Antibody mutations against a bacterial cytoplasmic protein

A tryptophan, with its broad double ring, sits on a strand near the start of our target, a bacterial cytoplasmic protein. The site around it mixes methionines, leucines and histidines with several acidic side chains. Our binder is an antibody Fv, and we change it one residue at a time. The structures and effects we discuss are all predictions from a model, untested by experiment.

Here is the target: MSQHWFEVKSNEGIVEVMLGWDTPLQWYHMCIDFSIHSSEDPLYTNLAEPDPYSVTLEYLQSVLERFEITDIEIKPGTTGLYEELLKDKQLNR

Here is the starting design: VH: EVQLVQSGAEVKKPGASVKVSCKASGYTYTFNLLHWVRQAPGQGLEWIGYIGFGKDITTYARKFQGRVTMTADTSTSTVYMELSSLRSEDTAVYYCARLYMGIRRIKLYWGQGTLVTVSS VL: DVQVTQSPSSLSASVGDRVTITCRSSQSYDKYSRYSSLSWYLHKPGKAPQLLIYEVSNRASGVPDRFSGSGSGTDFTLTISSLQPEDFATYYCQQFDDYIVTFGQGTKVEIK

Backbone model:
């Protein structure tokens, strides 16, 4: 399964973001969390969504915007991340 | 705080089936990936498989393929593991375990265990 | 088909001894993947397994500092620097890879 990792600024401070295609579960995954120093739940996980299968790349972009994360863009024709994530799903990787 | 509460101990005859339940309570996530693990007396921990709660996605360890069935009831937040064609070597404590996945943390949160005894 | 082999299968030790348990996996640990992990558990009869070490070397909450983990790739070690009476138990290494859980066969630490 694919994993794209970032360390970025957010409205919660410096956070880690991991996202990609979950091969066993057949959906996009995303997690936003602090570095390794807490036993707390992550700030965001797609597993907390009411329906993880309904999560689109556009929705994940809206989650990044909710955290005021501007150093990652999931938009067509910008950083290429959107196209890589579509390819990850298409190739099931 | 999430708690996993399993059904009570079972005594079965060889050739029967057993169905162990695992109920999640206090959980705020709507999706869970639940593993089943057992330990026979004098033996190590043995992974049986997992079920993706709410979607019935299952994966079983090769040893149990064909004898184990995992199901979920989302209305009661309960997962079931059924083992058929029981033998004496299936006597064990059966655990359910919820998967926690952060970015750099993978943990299993365990139920209290269910003793299944298979005897003549 | 991941295989995880612990050594030794059992050992006898006294309170205060340094104990070392090793774990070898057929699948390499990827420290950059959230879907790859190597953990150590303590298990006593009648209790659920207790997490000691996650992600090779991180102590779980409430675990005493006499427990330490190390390793990389396919070879890993749990060390108990000074064995205490409550440490007599069976220890398991556990590899997680893409939702598949594999336990070592266990190492029983017994009082001498």
């Amino acid at each position: 399964m694919s994993q794209h990792w970032f360390e970025v600024k957010s409205n919660e401070g410096i956070v880690e973001v991991m996202l990609g295609w979950d091969t066993p579960l057949q959906w996009y995954h995303m997690c936003i969390d602090f570095s390794i120093h807490s036993s707390e739940d992550p700030l965001y996980t797609n597993l907390a969504e009411p329906d993880p299968y309904s999560v689109t790349l556009e929705y994940l972009q809206s989650v990044l915007e909710r955290f005021e994360i501007t150093d990652i863009e999931i938009k067509p024709g910008t950083t290429g991340l959107y196209e890589e994530l579509l390819k990850d799903k298409q190739l099931n990787r | 705080e999430v708690q996993l509460v399993q059904s009570g101990a079972e005594v079965k005859k060889p050739g029967a089936s057993v169905k162990v339940s695992c109920k999640a309570s206090g959980y705020t996530y709507t999706f869970n990936l639940l593993h089943w693990v057992r330990q026979a007396p004098g033996q190590g921990l043995e992974w049986i498989g997992y079920i993706g709660f709410g979607k019935d996605i299952t994966t079983y360890a090769r040893k149990f393929q064909g004898r184990v069935t995992m199901t979920a009831d989302t209305s009661t937040s309960t997962v079931y593991m059924e083992l058929s064609s029981l033998r004496s070597e299936d006597t064990a404590v059966y655990y359910c375990a919820r998967l926690y996945m952060g970015i750099r943390r993978i943990k299993l949160y365990w139920g209290q265990g269910t003793l299944v005894t298979v005897s003549s | 088909d991941v295989q995880v082999t612990q050594s030794p299968s059992s050992l006898s030790a006294s309170v205060g001894d340094r104990v070392t348990i090793t774990c070898r996996s057929s699948q390499s640990y990827d420290k950059y993947s959230r879907y790859s992990s190597l953990s150590w558990y303590l298990h006593k009869p009648g209790k659920a397994p207790q997490l000691l070490i996650y992600e090779v070397s991180n102590r779980a909450s409430g675990v005493p500092d006499r427990f330490s983990g190390s390793g990389s790739g396919t070879d890993f070690t749990l060390t108990i620097s000074s064995l205490q009476p409550e440490d007599f138990a069976t220890y398991y290494c556990q590899q997680f890879d893409d939702y598949i859980v594999t336990f070592g066969q266990g190492t029983k630490v017994e009082i001498k």

Numbering runs sequentially along each chain, without an antibody scheme. I call binder residues heavy or light, and all others belong to the target.

We begin with light Tyr99→Arg, in CDR-L3. On this prediction, the mutation would make binding far weaker. The tyrosine lies against Met1, Asp22, Pro24 and Leu25 and hydrogen-bonds to Asp22. The mutant cannot be placed reliably, so we can only infer that a flexible, charged chain is a poor substitute for a ring on this largely nonpolar patch. The start remains the running best.

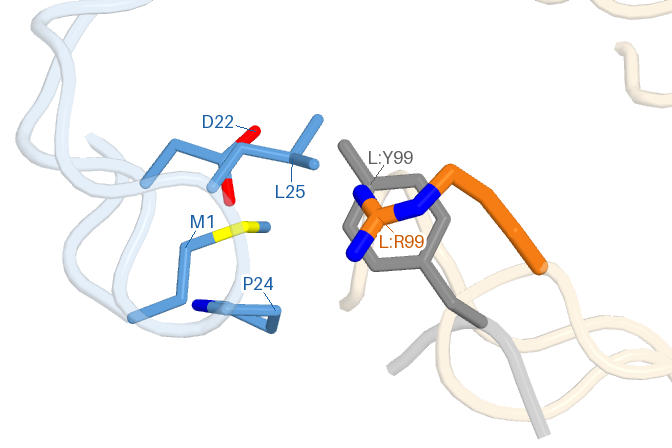
Light Tyr99→Arg, with the old side chain gray, the new one orange, and target Met1, Asp22, Pro24 and Leu25 blue. Here and below, any dashes link polar atoms that lie close in one sampled model; the text counts only contacts that most of the models share.

Heavy Arg105→Lys, in CDR-H3, is predicted to be favorable for binding. The arginine rests on Ser38, in a target loop, and hydrogen-bonds to its backbone, whereas the lysine only grazes it. These contacts don't explain the gain. We carry the lysine forward.

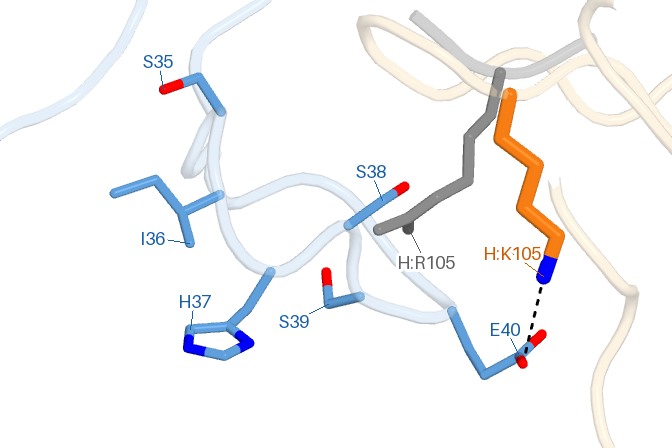
Heavy Arg105→Lys beside the target stretch from Ser35 to Glu40.

Carrying light Arg34→Phe, in CDR-L1, the binder is expected to bind better than the running best. Both residues hydrogen-bond to Gln3 through their backbone and lie against Trp5, Met18 and Cys31, and the ring also reaches His29. This aromatic and sulfur-bearing strand surface probably suits a flat, nonpolar partner better than a charged one. We keep the phenylalanine too.

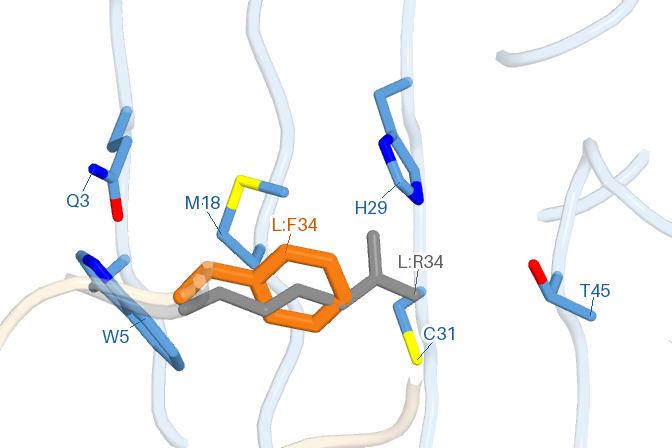
Light Arg34→Phe with target Gln3, Trp5, Met18, His29 and Cys31.

Now take heavy Tyr109→Asn, in CDR-H3, which as modelled would leave binding about the same. The tyrosine only brushes Glu40, and the asparagine makes no lasting contact, so there seems little to lose, although heavy Tyr100 also slips off Pro42. We stay with tyrosine.

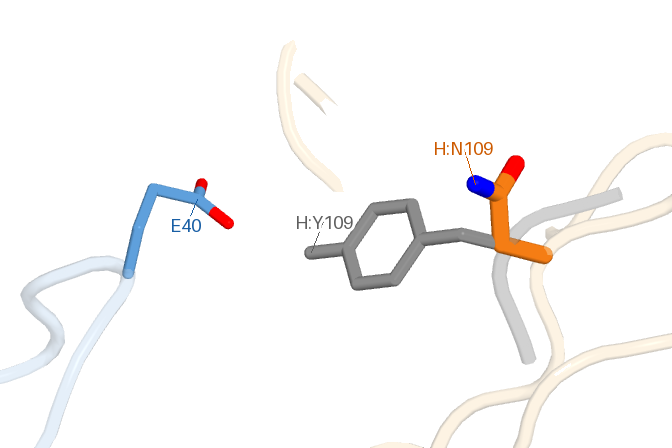
Heavy Tyr109→Asn with target Glu40.

Heavy Ile57→Val, in CDR-H2, is computed to be neutral for binding. Either branched side chain sits against Leu25, so isoleucine's extra carbon appears dispensable. The running best is unchanged.

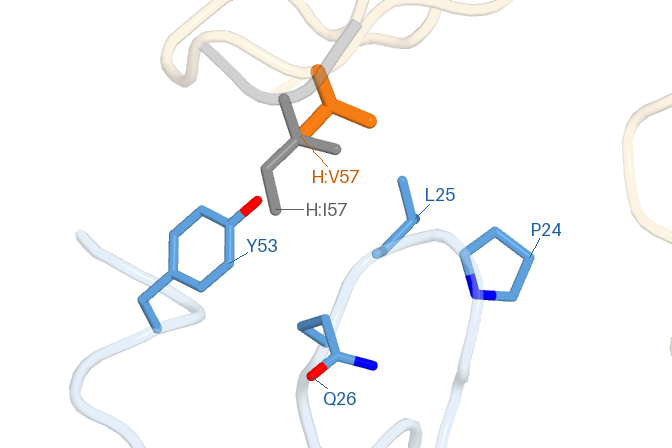
Heavy Ile57→Val with target Pro24, Leu25, Gln26 and Tyr53.

With light Phe34→Pro, the binder is predicted to bind far worse than the running best. Proline touches Gln3 and Met18, but gives up Trp5, His29, Cys31 and the backbone hydrogen bond to Gln3. Heavy Ile103 also trades Trp5 for Met18. Proline has no backbone amide hydrogen to donate and cannot cover what the aromatic ring covers, and both shortcomings likely matter. Phenylalanine stays.

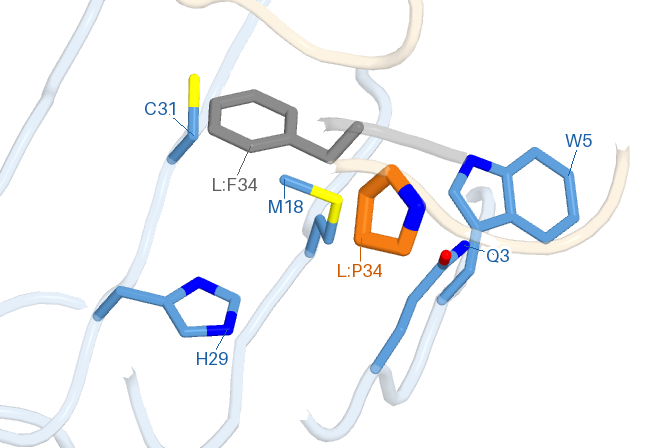
Light Phe34→Pro with target Gln3, Trp5, Met18, His29 and Cys31.

In CDR-L3, light Asp98→Trp would, on this prediction, weaken binding. The aspartate touches Met1, and the tryptophan extends to Asp22 and Pro24 as well. Heavy Thr30 and heavy Phe31 gain hydrogen bonds to the Leu47 backbone, but light Tyr99 loses Met1 and heavy Leu33 loses Leu25. The bulky ring may displace contacts worth more than those it adds, and we leave it behind.

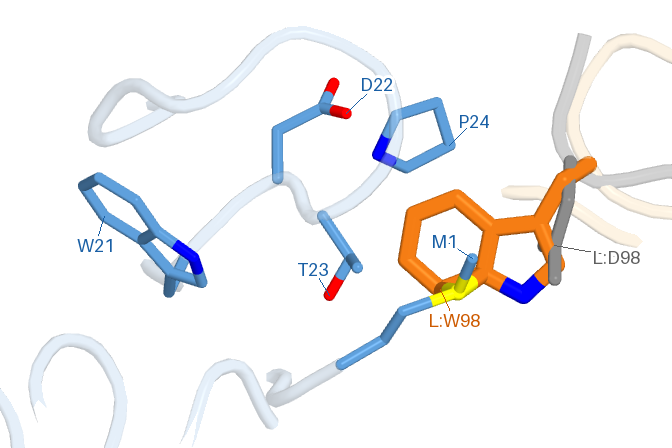
Light Asp98→Trp with target Met1, Asp22 and Pro24.

Heavy Asn32→Met, in CDR-H1, is neutral for predicted binding. Neither side chain holds a steady contact with the target, which is presumably why polarity matters little here. We retain asparagine.

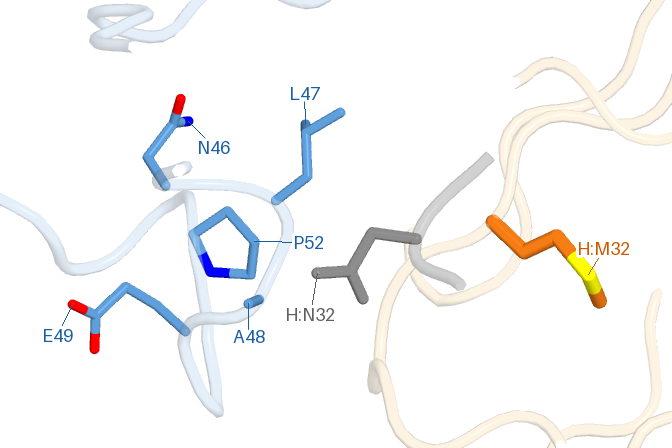
Heavy Asn32→Met with target Leu47, Ala48, Glu49 and Pro52.

Carrying light Tyr32→Arg, in CDR-L1, the binder is expected to bind worse than the running best. Both residues merely skim Gln3 and Trp5, while elsewhere heavy Tyr29 loses Thr45. The local contacts offer no clear explanation, and the mutant is set aside.

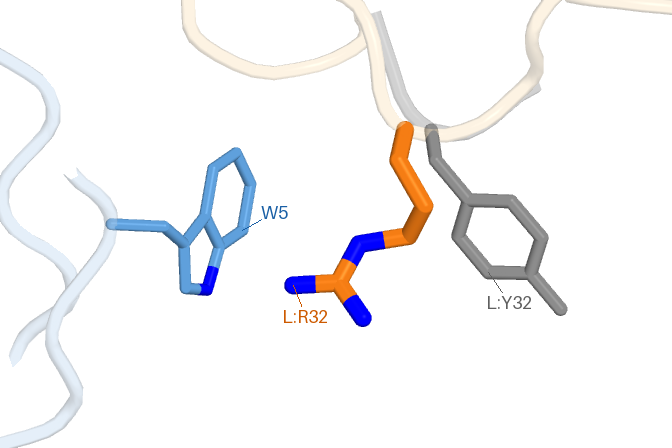
Light Tyr32→Arg beside target Trp5.

By the model's estimate, light Tyr99→Phe would make binding no different. The ring still covers Met1, Asp22, Pro24 and Leu25, but the hydrogen bond to Asp22 goes with the hydroxyl. Light Tyr35 switches its own hydrogen bond from His29 to Asp22, heavy Tyr50 meets Leu25, and heavy Ile57 meets Gln26. The hydroxyl seems dispensable, perhaps because these shifts compensate. The running best keeps tyrosine.

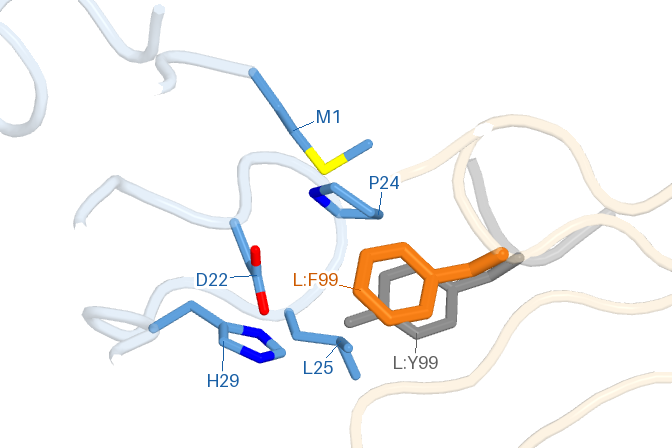
Light Tyr99→Phe with target Met1, Asp22, Pro24, Leu25 and His29.

Heavy Tyr50→Gln, in CDR-H2, is modelled as neutral for binding. A glancing contact with Pro24 disappears, and heavy Phe31 gains a hydrogen bond to Leu47, backbone to backbone. This tyrosine looks peripheral, and we leave it in place.

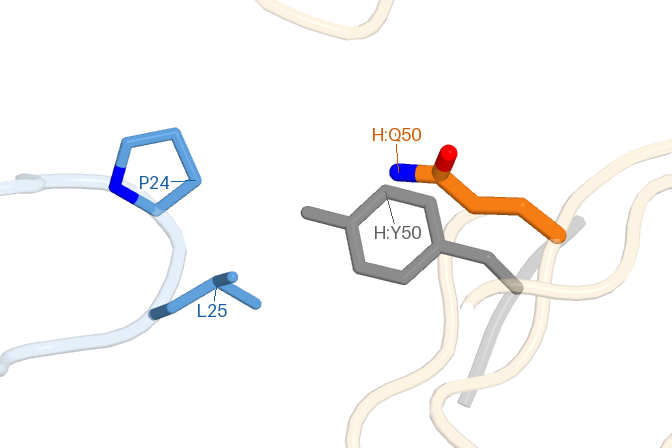
Heavy Tyr50→Gln with target Pro24 and Leu25.

With heavy Tyr29→His, in CDR-H1, the binder is predicted to bind like the running best. Tyrosine leans on Thr45 and Ala48, while the smaller histidine just grazes Ala48 and Pro50. That packing apparently contributes little. The mutation is not carried forward.

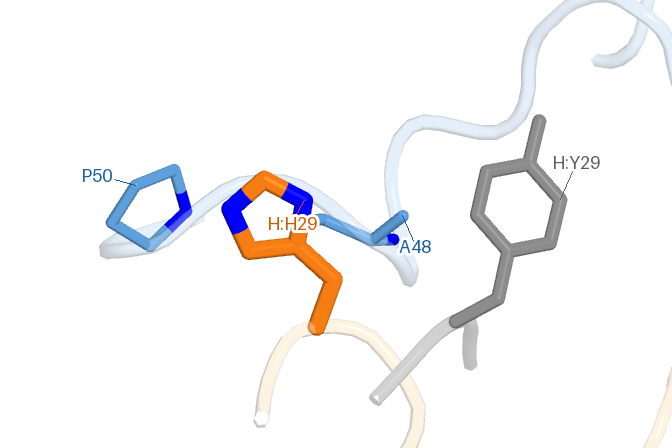
Heavy Tyr29→His with target Ala48 and Pro50, the old binder laid onto the new pose.

Heavy Arg104→His, in CDR-H3, would leave computed binding much as it is. Arginine forms a salt bridge with Glu16. Histidine hydrogen-bonds to that glutamate instead, rests against Trp5, and bonds through its backbone to His37. It looks like an even exchange, and arginine stays.

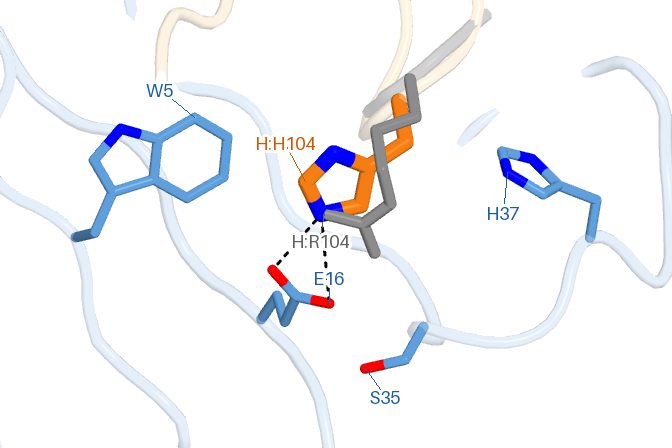
Heavy Arg104→His with target Trp5, Glu16, Ser35 and His37.

Light Ser33→Phe, in CDR-L1, is predicted to be strongly unfavorable for binding. Serine hydrogen-bonds to Gln3, whereas the ring only presses against Gln3 and Met1. Light Tyr35 loses Gln3 and heavy Ile103 loses Trp5, although heavy Lys105 gains a salt bridge to Asp33 and the light Tyr32 backbone bonds to Gln3. The likely trouble is bulk in place of a polar partner for the glutamine. We drop this mutant.

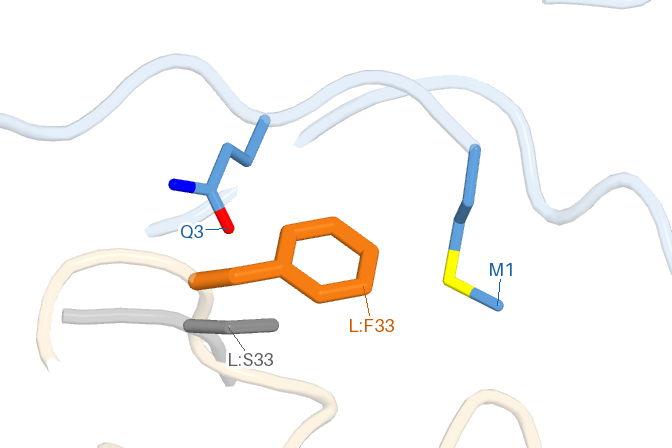
Light Ser33→Phe with target Met1 and Gln3.

Carrying light Tyr99→Ile, the binder is expected to bind far worse than the running best. Of the tyrosine's partners, isoleucine keeps only Leu25. Light Asp98 reaches Pro24 but comes close to the like-charged Asp22, and light Ser33 loses its bond to Gln3. Heavy Lys55 and heavy Ile57 leave Tyr53 and Leu25 respectively, while heavy Arg104 gains Trp5. Taken with the arginine and phenylalanine mutants here, this suggests that the patch needs an aromatic ring, beyond mere hydrophobicity. Tyrosine stays.

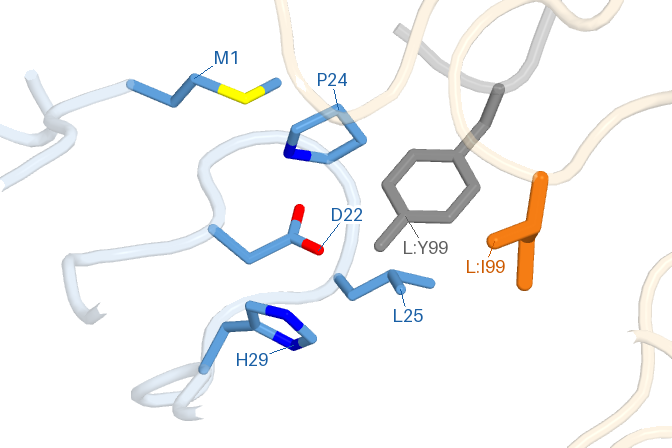
Light Tyr99→Ile with target Met1, Asp22, Pro24, Leu25 and His29.

On this prediction, light Ser33→Asn would make binding stronger. Asparagine preserves the hydrogen bond to Gln3. Elsewhere, light Tyr32 settles onto Trp5, light Asn58 meets His37, and heavy Lys105 forms a salt bridge with Asp33, while heavy Tyr100 lets go of Pro42 and the Glu40 backbone. The phenylalanine mutant here gains that same bridge, so the benefit plausibly depends on keeping a compact polar partner for Gln3 as the interface adjusts. This becomes the running best.

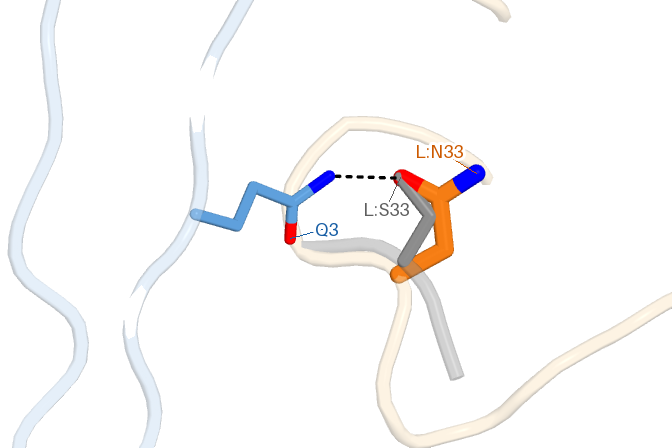
Light Ser33→Asn beside target Gln3.

Light Tyr35→Asp, in CDR-L1, is computed to be unfavorable for binding. Tyrosine spans Met1, Gln3 and Asp22 and hydrogen-bonds to His29; aspartate just touches Met1 and bonds to Gln3. Light Phe34 also loses His29, and light Tyr54 its bond to His37. New contacts, including a salt bridge from heavy Lys107 to Glu40, apparently fail to offset the missing ring and a negative charge near Asp22. We keep tyrosine.

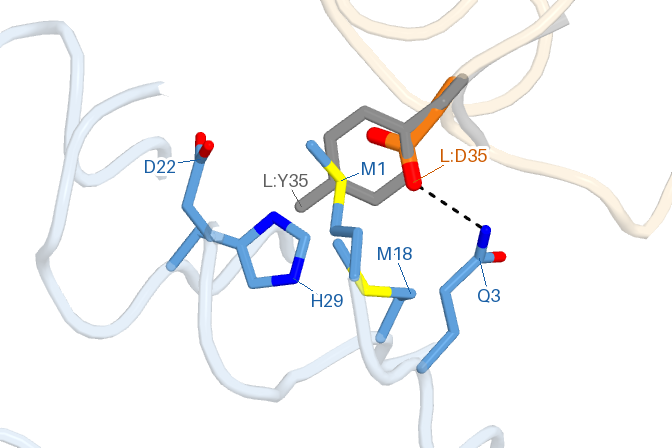
Light Tyr35→Asp with target Met1, Gln3, Met18, Asp22 and His29.

The best design overall therefore carries heavy Arg105→Lys + light Arg34→Phe + light Ser33→Asn. It is predicted to bind far better than the start, and its interface is modelled with confidence.

Here is its sequence: VH: EVQLVQSGAEVKKPGASVKVSCKASGYTYTFNLLHWVRQAPGQGLEWIGYIGFGKDITTYARKFQGRVTMTADTSTSTVYMELSSLRSEDTAVYYCARLYMGIRKIKLYWGQGTLVTVSS VL: DVQVTQSPSSLSASVGDRVTITCRSSQSYDKYNFYSSLSWYLHKPGKAPQLLIYEVSNRASGVPDRFSGSGSGTDFTLTISSLQPEDFATYYCQQFDDYIVTFGQGTKVEIK

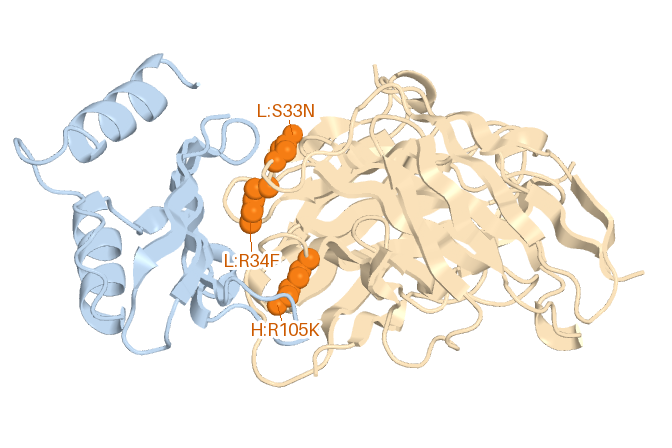
The whole final complex, with the target pale blue, the binder pale orange, and the side chains that differ from the start as orange spheres.

So what does this target want? The predictions favor aromatic rings from the light chain: light Phe34 over Trp5, Met18, His29 and Cys31, light Tyr35 reaching Asp22 and His29, and tyrosine or phenylalanine at light position 99 across Met1, Asp22, Pro24 and Leu25. At light position 33 they favor a compact hydrogen-bonding partner for Gln3, with asparagine ahead of serine.

From the heavy chain, they favor lysine over arginine at position 105, which ends up paired with Asp33, and accept arginine or histidine at position 104, facing Glu16. Heavy Ile103 also covers the strand surface, though no mutant tests it. Heavy positions 29, 32, 50, 57 and 109 tolerate the substitutions we have seen.

The predictions argue against proline at light 34, a bulky ring at light 33 or 98, and trading the tyrosine for arginine at light 32, aspartate at light 35, or arginine or isoleucine at light 99.